Biochemist: The target is the sulfur carrier protein ThiS from Helicobacter: MELIINGEIKTFSNNISISNLLKELSIEERVVAISLNLDIVKKELWDQTILKDNDRLELLQFMSGG

The starting binder is an antibody Fv: VH: QVQLVQSGAEVKKPGASVKVSCKAFGYTSTKYLIHWVRQAPGQGLEWVGWIVFKYGVTNYAQKFQGRVTMTRDTSISTAYMELSRLRSDDTAVYYCAREELETPPSIIWGQGTMVTVSS VL: DIQMTQSPSSVSASVGDRVTIACRASESINKYLNWYQQRPGKAPQLLIYAASTLESGVPSRFSGSGSGTDFTLTINSLQPEDFATYYCQQDDETTWTFGGGTKLEIK

Predicted starting complex, target first:
Amino acid sequence: MELIINGEIKTFSNNISISNLLKELSIEERVVAISLNLDIVKKELWDQTILKDNDRLELLQFMSGG
Amino acid sequence: QVQLVQSGAEVKKPGASVKVSCKAFGYTSTKYLIHWVRQAPGQGLEWVGWIVFKYGVTNYAQKFQGRVTMTRDTSISTAYMELSRLRSDDTAVYYCAREELETPPSIIWGQGTMVTVSS
Amino acid sequence: DIQMTQSPSSVSASVGDRVTIACRASESINKYLNWYQQRPGKAPQLLIYAASTLESGVPSRFSGSGSGTDFTLTINSLQPEDFATYYCQQDDETTWTFGGGTKLEIK
């Protein structure tokens, strides 16, 4: 499936959770907030939120290391 | 270009609450954190927590869980920190600091707000 | 919580000296370590981020090194404006923790 992450299209396995997405991107420890289709997803819901084709995510993370 | 202006000094009695404001000027982005950091007289810096300005999501240092509340009003570009059940060791200068989330690290500090807690 | 231990707590030095300040994290923080300068009565200012990257406008006499748990700030050829308090700060795991500070005083 295709996801739009911070405005960029990327391809992932079907039925991936938000938590598994963050692990694949190696950013789980740096993300402070997630918007899914303009709605905030609280951290306690990341494991159970399954992504669908063409979902739009905004991932806000700590910036360091460039 | 971006400046953070904090509310004025406060004198409080033990058991009261204080609410400090931090207003941004020259601002055009909504993708940033506002950190709150305090410094007791003659002491080091102590992180209190952050708020994601756009979404209102918060993260508090464990020491302050249950006593601190961070909020914001996006319409006036202002963040707030409220600390309740004050005690004398809460006497400090309270800083807000803005961290950009979309660009190379850029941290801009407010001028600080002195909060004095005395019996 | 990640704890940051900073040493020395104070140092007395002369203009032109080379000064080294150490910072140790209680667990690995990779390169997620910042250095701040604070002048009396002023807010802190970022000097170095990601262990070794100088913030814009910071003189090249400042340098940072380290990764993991052990980090160093070095000031080569001290200038009069460098007498201030210096803090390390971790920004790993979406939190901030400051070291105890190092006061740099003129001899």
């Amino acid at each position: 499936m295709e996801l739009i992450i911070n405005g960029e299209i990327k391809t992932f396995s079907n039925n991936i959770s938000i938590s598994n997405l963050l692990k694949e991107l190696s950013i789980e420890e740096r993300v402070v907030a997630i918007s899914l289709n303009l709605d905030i997803v609280k951290k306690e819901l990341w494991d159970q939120t399954i992504l669908k084709d063409n979902d739009r995510l905004e991932l806000l993370q700590f910036m360091s290391g460039g | 270009q971006v400046q953070l202006v904090q509310s004025g000094a406060e004198v409080k009695k033990p058991g009261a609450s204080v609410k400090v404001s931090c207003k941004a000027f020259g601002y055009t982005s909504t993708k940033y954190l506002i950190h709150w950091v305090r410094q007791a007289p003659g002491q080091g810096l102590e992180w209190v927590g952050w708020i994601v300005f756009k979404y209102g999501v918060t993260n508090y240092a464990q020491k302050f869980q249950g006593r601190v509340t961070m909020t914001r009003d996006t319409s006036i570009s202002t963040a707030y920190m409220e600390l309740s059940r004050l005690r004398s060791d809460d006497t400090a200068v309270y800083y807000c600091a803005r961290e950009e989330l979309e660009t190379p690290p850029s941290i801009i500090w407010g001028q600080g707000t002195m909060v004095t807690v005395s019996s | 919580d990640i704890q940051m231990t900073q040493s020395p707590s104070s140092v007395s030095a002369s203009v032109g000296d080379r000064v080294t300040i150490a910072c140790r994290a209680s667990e690995s923080i990779n390169k997620y370590l910042n250095w701040y300068q604070q002048r009396p009565g002023k807010a802190p200012q970022l000097l170095i981020y990601a262990a070794s990257t100088l913030e814009s406008g910071v003189p090249s006499r400042f340098s940072g090194s380290g990764s993991g748990t052990d980090f160093t700030l070095t000031i080569n050829s001290l200038q009069p404006e460098d007498f201030a308090t210096y803090y390390c700060q971790q920004d790993d795991e979406t939190t901030w923790t400051f070291g105890g500070g190092t006061k740099l005083e003129i001899k």

Where do they meet?

Structural biologist: On the target strands bearing Val32, Ala33, Ser35 and Glu58 to Gln61, and on nearby loops that include Glu29, Arg30 and Phe62 to Gly65. Binder residues take H: for the heavy chain or L: for the light, numbered sequentially along each chain, and target residues have no prefix. Every structure and outcome here comes from computation, with no assay behind it.

Biochemist: H:Trp50, in CDR-H2, rests against Val32 and Phe62. Does H:Trp50Leu improve or worsen binding?

Structural biologist: It greatly worsens predicted binding. The design has no reliable pose, but leucine is probably too small to cover the hydrophobic patch that the indole spans.

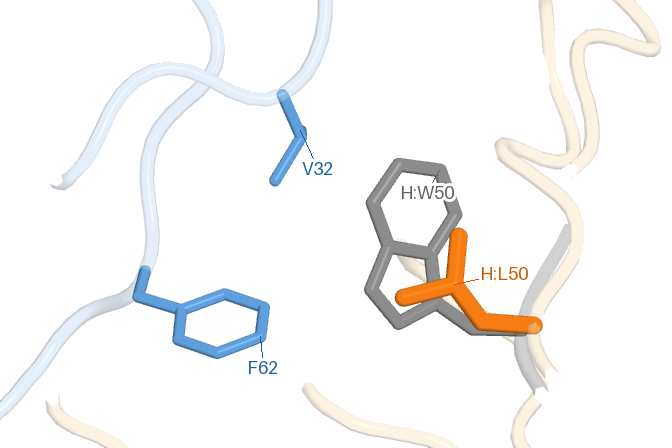
H:Trp50Leu is laid onto the earlier pose beside Val32 and Phe62, with the old side chain gray, the new one orange and target residues blue. Throughout, dashed lines are the polar contacts of just the one model drawn; only those that persist from model to model count as bonds in the text.

Biochemist: L:Asp92, in CDR-L3, sits near Glu29, another negative charge. Is L:Asp92Thr a gain or a loss, in your view?

Structural biologist: A predicted loss. Removing a like charge might seem helpful, and with the binder's placement uncertain, the contacts cannot explain the result.

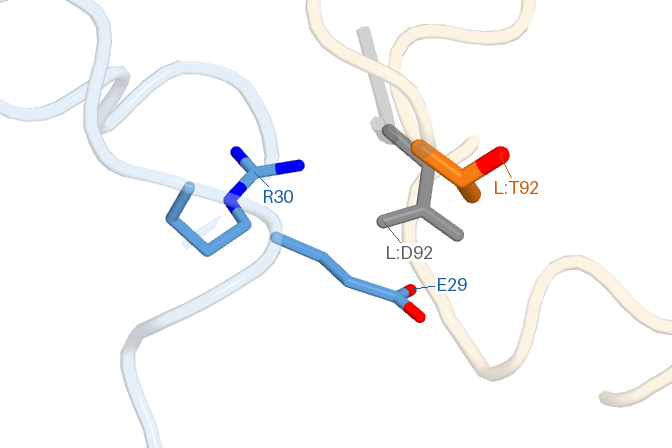
L:Asp92Thr is shown with Glu29 and Arg30.

Biochemist: H:Thr103, in CDR-H3, only grazes Met63. Does H:Thr103Ile sacrifice binding strength?

Structural biologist: No, predicted strength is preserved. Isoleucine finds no consistent partner, suggesting that this side chain contributes little. Elsewhere, L:Asp92 is no longer close to Glu29, with no evident benefit.

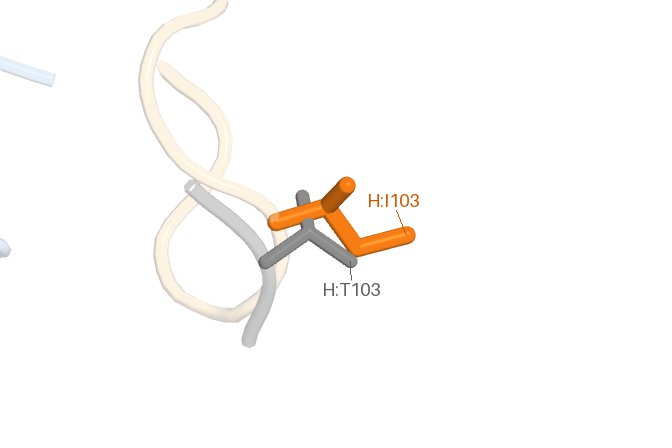
H:Thr103Ile is shown with no target residue near enough to draw.

Biochemist: The framework residue L:Tyr49 brushes Gly65. Is L:Tyr49Phe a neutral swap?

Structural biologist: Yes, neutral as modelled. Phenylalanine makes no lasting contact with the target, so the hydroxyl seems dispensable at this edge of the site.

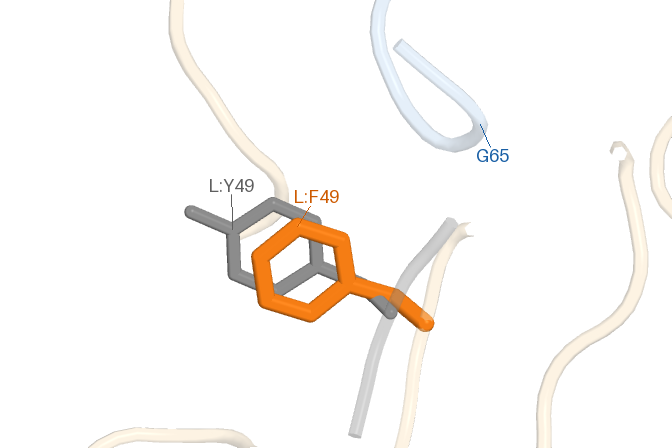
L:Tyr49Phe is shown with Gly65.

Biochemist: L:Thr94, in CDR-L3, nestles against Arg30, Val32 and Phe62. Can you tell me whether L:Thr94Asp improves or worsens binding?

Structural biologist: Computed binding is far worse, and no dependable pose emerges. Although Arg30 is nearby, a carboxylate would probably pay heavily to shed water beside Val32 and Phe62. The starting design remains the current lead.

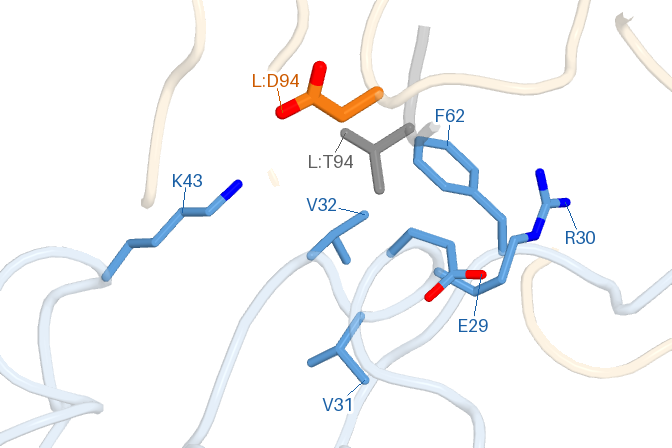
L:Thr94Asp is shown among target residues including Arg30, Val32 and Phe62.

Biochemist: H:Glu102, in CDR-H3, just reaches Met63. Is H:Glu102Asn a gain or a loss?

Structural biologist: A large predicted gain. Asparagine hydrogen-bonds to the backbone of Leu59 and Gln61 and lies against Leu60, while its own backbone bonds to that of Gln61. A short, neutral amide probably suits this strand because it can both donate and accept hydrogen bonds, whereas a carboxylate only accepts.

Elsewhere, H:Tyr55 gains a hydrogen bond to Ser35 and H:Leu101 meets Gln61, while L:Asp91 leaves Phe62 and L:Asp92 is no longer near Glu29. This design becomes the current lead.

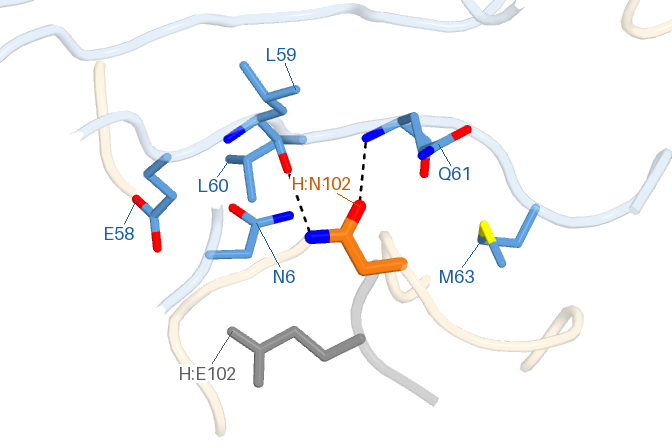
H:Glu102Asn is shown with target residues including Leu59, Leu60, Gln61 and Met63.

Biochemist: In that lead, L:Glu93 of CDR-L3 puts its negative charge near Glu29. Does L:Glu93Trp sacrifice strength?

Structural biologist: Yes, predicted strength falls, even though tryptophan lies against Glu29 and L:Ala50 picks up Gly65. The contacts give no clear cause, though a bulky aromatic may be a poor partner for a charged loop residue.

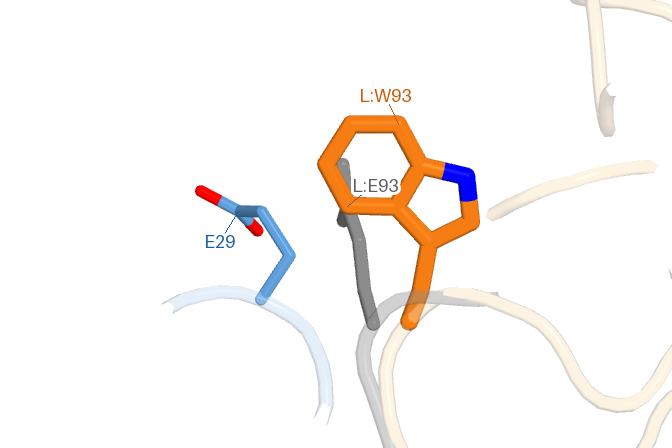
L:Glu93Trp is shown with Glu29.

Biochemist: L:Asp92 now only skims Arg30. Is L:Asp92Arg neutral as far as binding goes?

Structural biologist: Yes, the prediction is neutral. Arginine forms a salt bridge with Glu29, and there is a backbone hydrogen bond to Arg30. The cost of desolvating and ordering a long side chain may offset these, and the lead is unchanged.

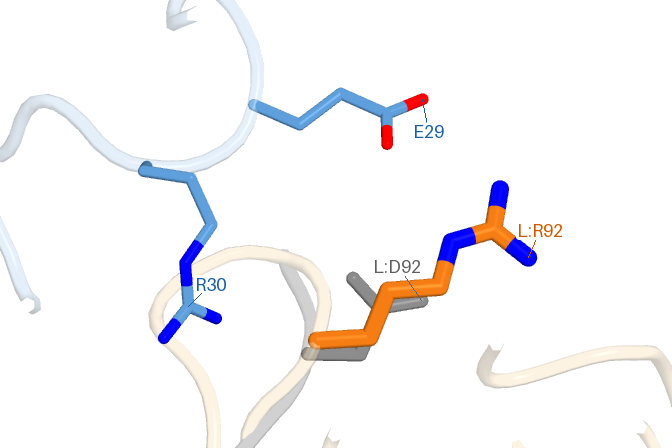
L:Asp92Arg is shown with Glu29 and Arg30.

Biochemist: Back at L:Glu93, beside the like charge of Glu29, does L:Glu93Arg improve or worsen binding?

Structural biologist: Neither; it looks neutral in the prediction. Its backbone hydrogen-bonds to that of Glu29, and L:Asp91 regains Phe62. The new positive charge forms no salt bridge, which may be why the lead stands.

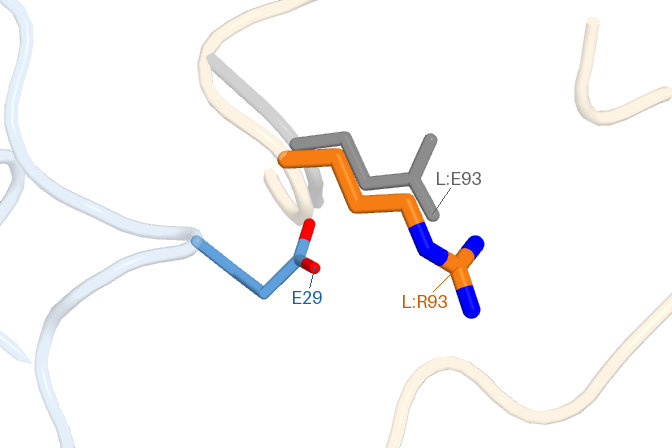
L:Glu93Arg is shown with Glu29.

Biochemist: H:Val52, in CDR-H2, fits against Val32 and Ala33. Would you call H:Val52Ile a gain or a loss?

Structural biologist: A large computed loss. Isoleucine touches the same residues, but H:Tyr55 loses its hydrogen bond to Ser35. In this setting, the extra carbon may nudge the loop out of a snug fit.

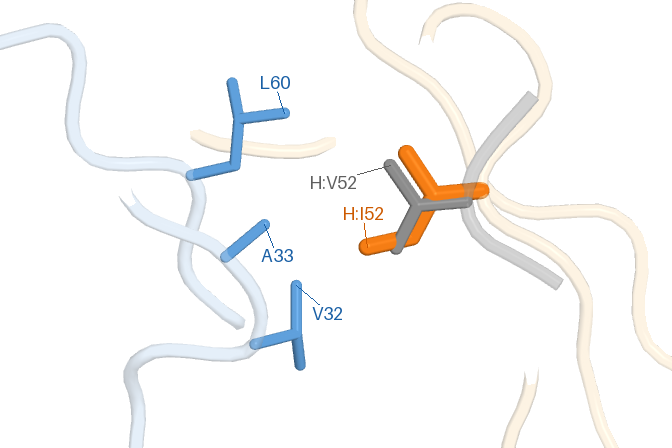
H:Val52Ile is shown with Val32, Ala33 and Leu60.

Biochemist: H:Tyr55, in the same loop, hydrogen-bonds to Ser35 and Glu58 and lies against both, as well as Ile40 and Leu60. Does H:Tyr55Asn sacrifice strength?

Structural biologist: Yes, a great deal of predicted strength, and the pose becomes uncertain. Asparagine can form hydrogen bonds, but presumably lacks the reach and ring surface to serve the polar and hydrophobic partners together.

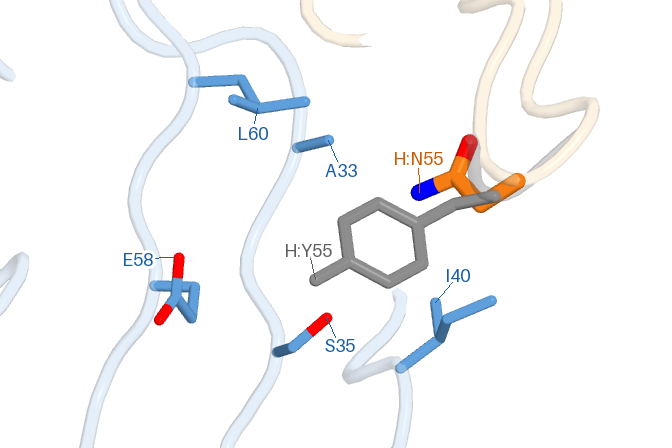
H:Tyr55Asn is shown with Ala33, Ser35, Ile40, Glu58 and Leu60.

Biochemist: H:Val52 contacts Val32 and Ala33, H:Glu99 in CDR-H3 leans on Phe62, and L:Glu93 is near Glu29. Is combining H:Val52Ile, H:Glu99Met and L:Glu93Arg a neutral change?

Structural biologist: Yes, neutral as computed, so the lead stays. Isoleucine and methionine keep their predecessors' partners, while arginine only brushes Glu29 and Arg30. L:Tyr49 gains contact with Gly65 and L:Asp91 with Phe62, but L:Asp92 nears Glu29 again, and the hydrogen bonds from H:Tyr55 to Ser35 and L:Asp91 to Ser64 disappear.

Since H:Val52Ile alone is so costly, its companions apparently compensate. Uncharged methionine beside Phe62 is a plausible contributor, but no design isolates it.

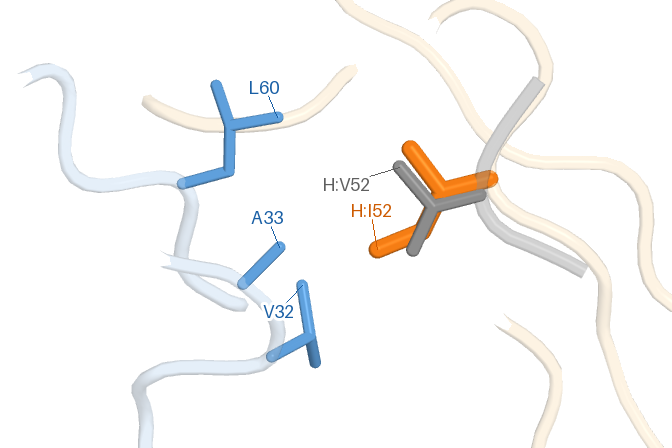
H:Val52Ile from the combined design is shown with Val32, Ala33 and Leu60.

Biochemist: H:Pro104, in CDR-H3, has only glancing contact with Met63. Does H:Pro104Glu improve or worsen binding?

Structural biologist: Neither, by prediction. Glutamate touches Met63 just as lightly, and its charge probably stays in water at the rim.

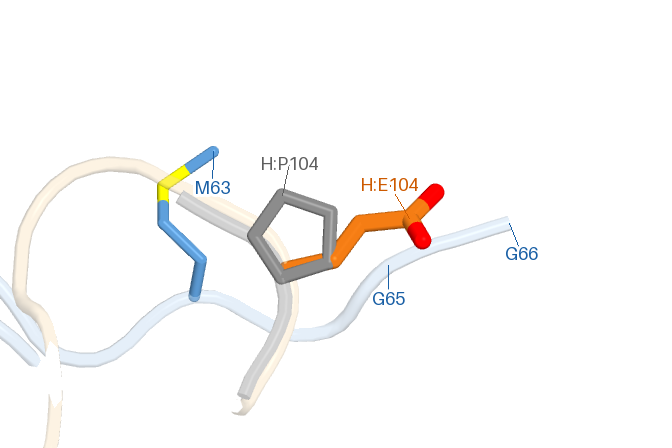
H:Pro104Glu is shown with Met63, Gly65 and Gly66.

Biochemist: In CDR-L3, L:Asp92 skims Arg30, L:Glu93 sits near Glu29, and L:Thr95 grazes Phe62. Are L:Asp92Arg, L:Glu93Arg and L:Thr95Val together a gain or a loss?

Structural biologist: A predicted gain. Both arginines form salt bridges with Glu29, and L:Arg93 also presses against it. L:Arg92 has a backbone hydrogen bond to Arg30, L:Asp91 regains Phe62, and valine still only grazes that ring.

Each arginine alone is neutral, so the pair may cooperate, or valine may help shape the loop; their shares cannot be separated. All three swaps join H:Glu102Asn in the current lead.

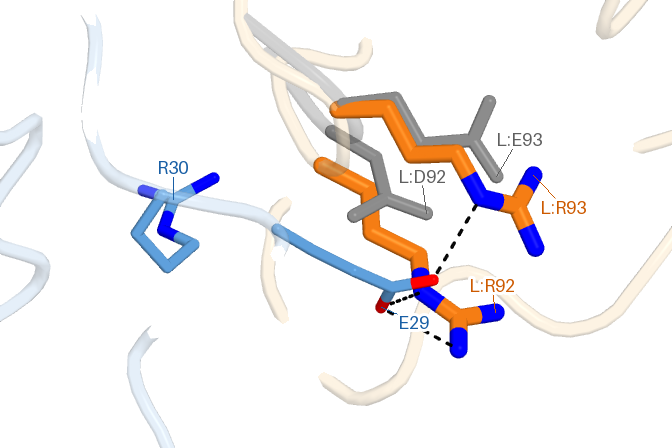
L:Glu93Arg and L:Asp92Arg are shown with Glu29 and Arg30.

Biochemist: H:Glu99 still lies against Phe62. Does H:Glu99Gln sacrifice binding strength?

Structural biologist: No, predicted strength improves. Glutamine keeps the Phe62 contact and H:Leu33 gains one with Val32, although H:Lys31 loses its salt bridge to Glu58. A neutral amide of similar shape is probably easier to bury beside an aromatic ring than a carboxylate. The swap is carried into the current lead.

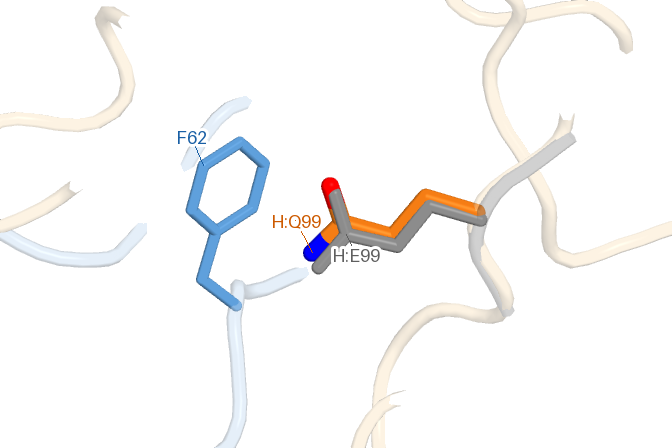
H:Glu99Gln is shown with Phe62.

Biochemist: L:Ala50, in CDR-L2, scarcely reaches Ser64. Is L:Ala50Leu neutral?

Structural biologist: Yes, it is expected to be neutral. Leucine does settle against Ser64, but a small polar loop residue probably offers little hydrophobic reward. The lead keeps alanine.

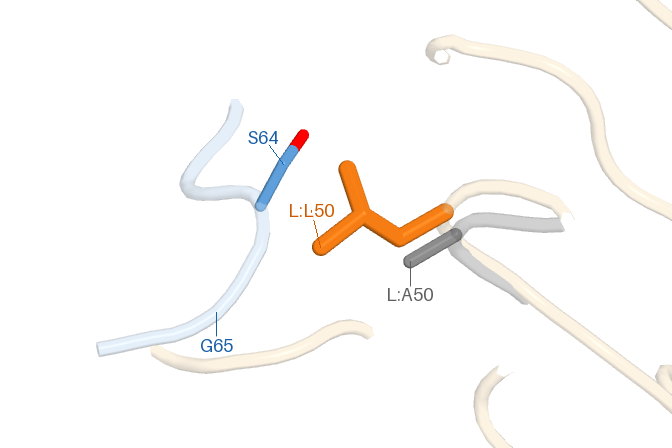
L:Ala50Leu is shown with Ser64 and Gly65.

Biochemist: Which design comes out best overall?

Structural biologist: The one carrying H:Glu99Gln, H:Glu102Asn, L:Asp92Arg, L:Glu93Arg and L:Thr95Val. Its predicted binding is far better than the start's, and its interface is confidently modelled. Its sequence is: VH: QVQLVQSGAEVKKPGASVKVSCKAFGYTSTKYLIHWVRQAPGQGLEWVGWIVFKYGVTNYAQKFQGRVTMTRDTSISTAYMELSRLRSDDTAVYYCARQELNTPPSIIWGQGTMVTVSS VL: DIQMTQSPSSVSASVGDRVTIACRASESINKYLNWYQQRPGKAPQLLIYAASTLESGVPSRFSGSGSGTDFTLTINSLQPEDFATYYCQQDRRTVWTFGGGTKLEIK

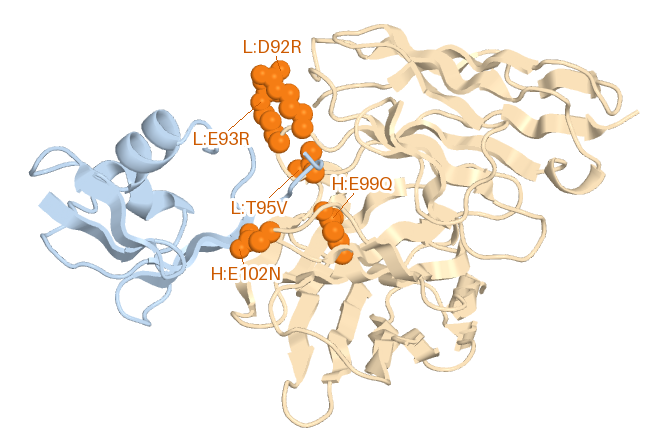
The whole final complex is shown with the target pale blue, the binder pale orange and the side chains that differ from the start as orange spheres.

Biochemist: What does this target want from a binder?

Structural biologist: The predictions favor close, largely uncharged cover over Val32, Ala33, Leu60 and Phe62. That means a broad aromatic at H:50, a compact valine at H:52, threonine at L:94 and a neutral amide at H:99, with H:Leu33 and H:Leu101 adding hydrophobic contact. Along the strands, they favor asparagine at H:102 to bond with the backbone of Leu59 and Gln61, and tyrosine at H:55 to combine ring packing with hydrogen bonds to Ser35 and Glu58. Near Glu29, they favor arginines at L:92 and L:93 together with valine at L:95.

They disfavor shrinking H:Trp50 or H:Tyr55, placing an acid at L:94, and enlarging H:Val52 on its own. Simply removing negative charge near Glu29 is not enough either, since threonine at L:92 and tryptophan at L:93 both lower predicted binding. The swaps along the rim by Met63 to Gly65 make little difference.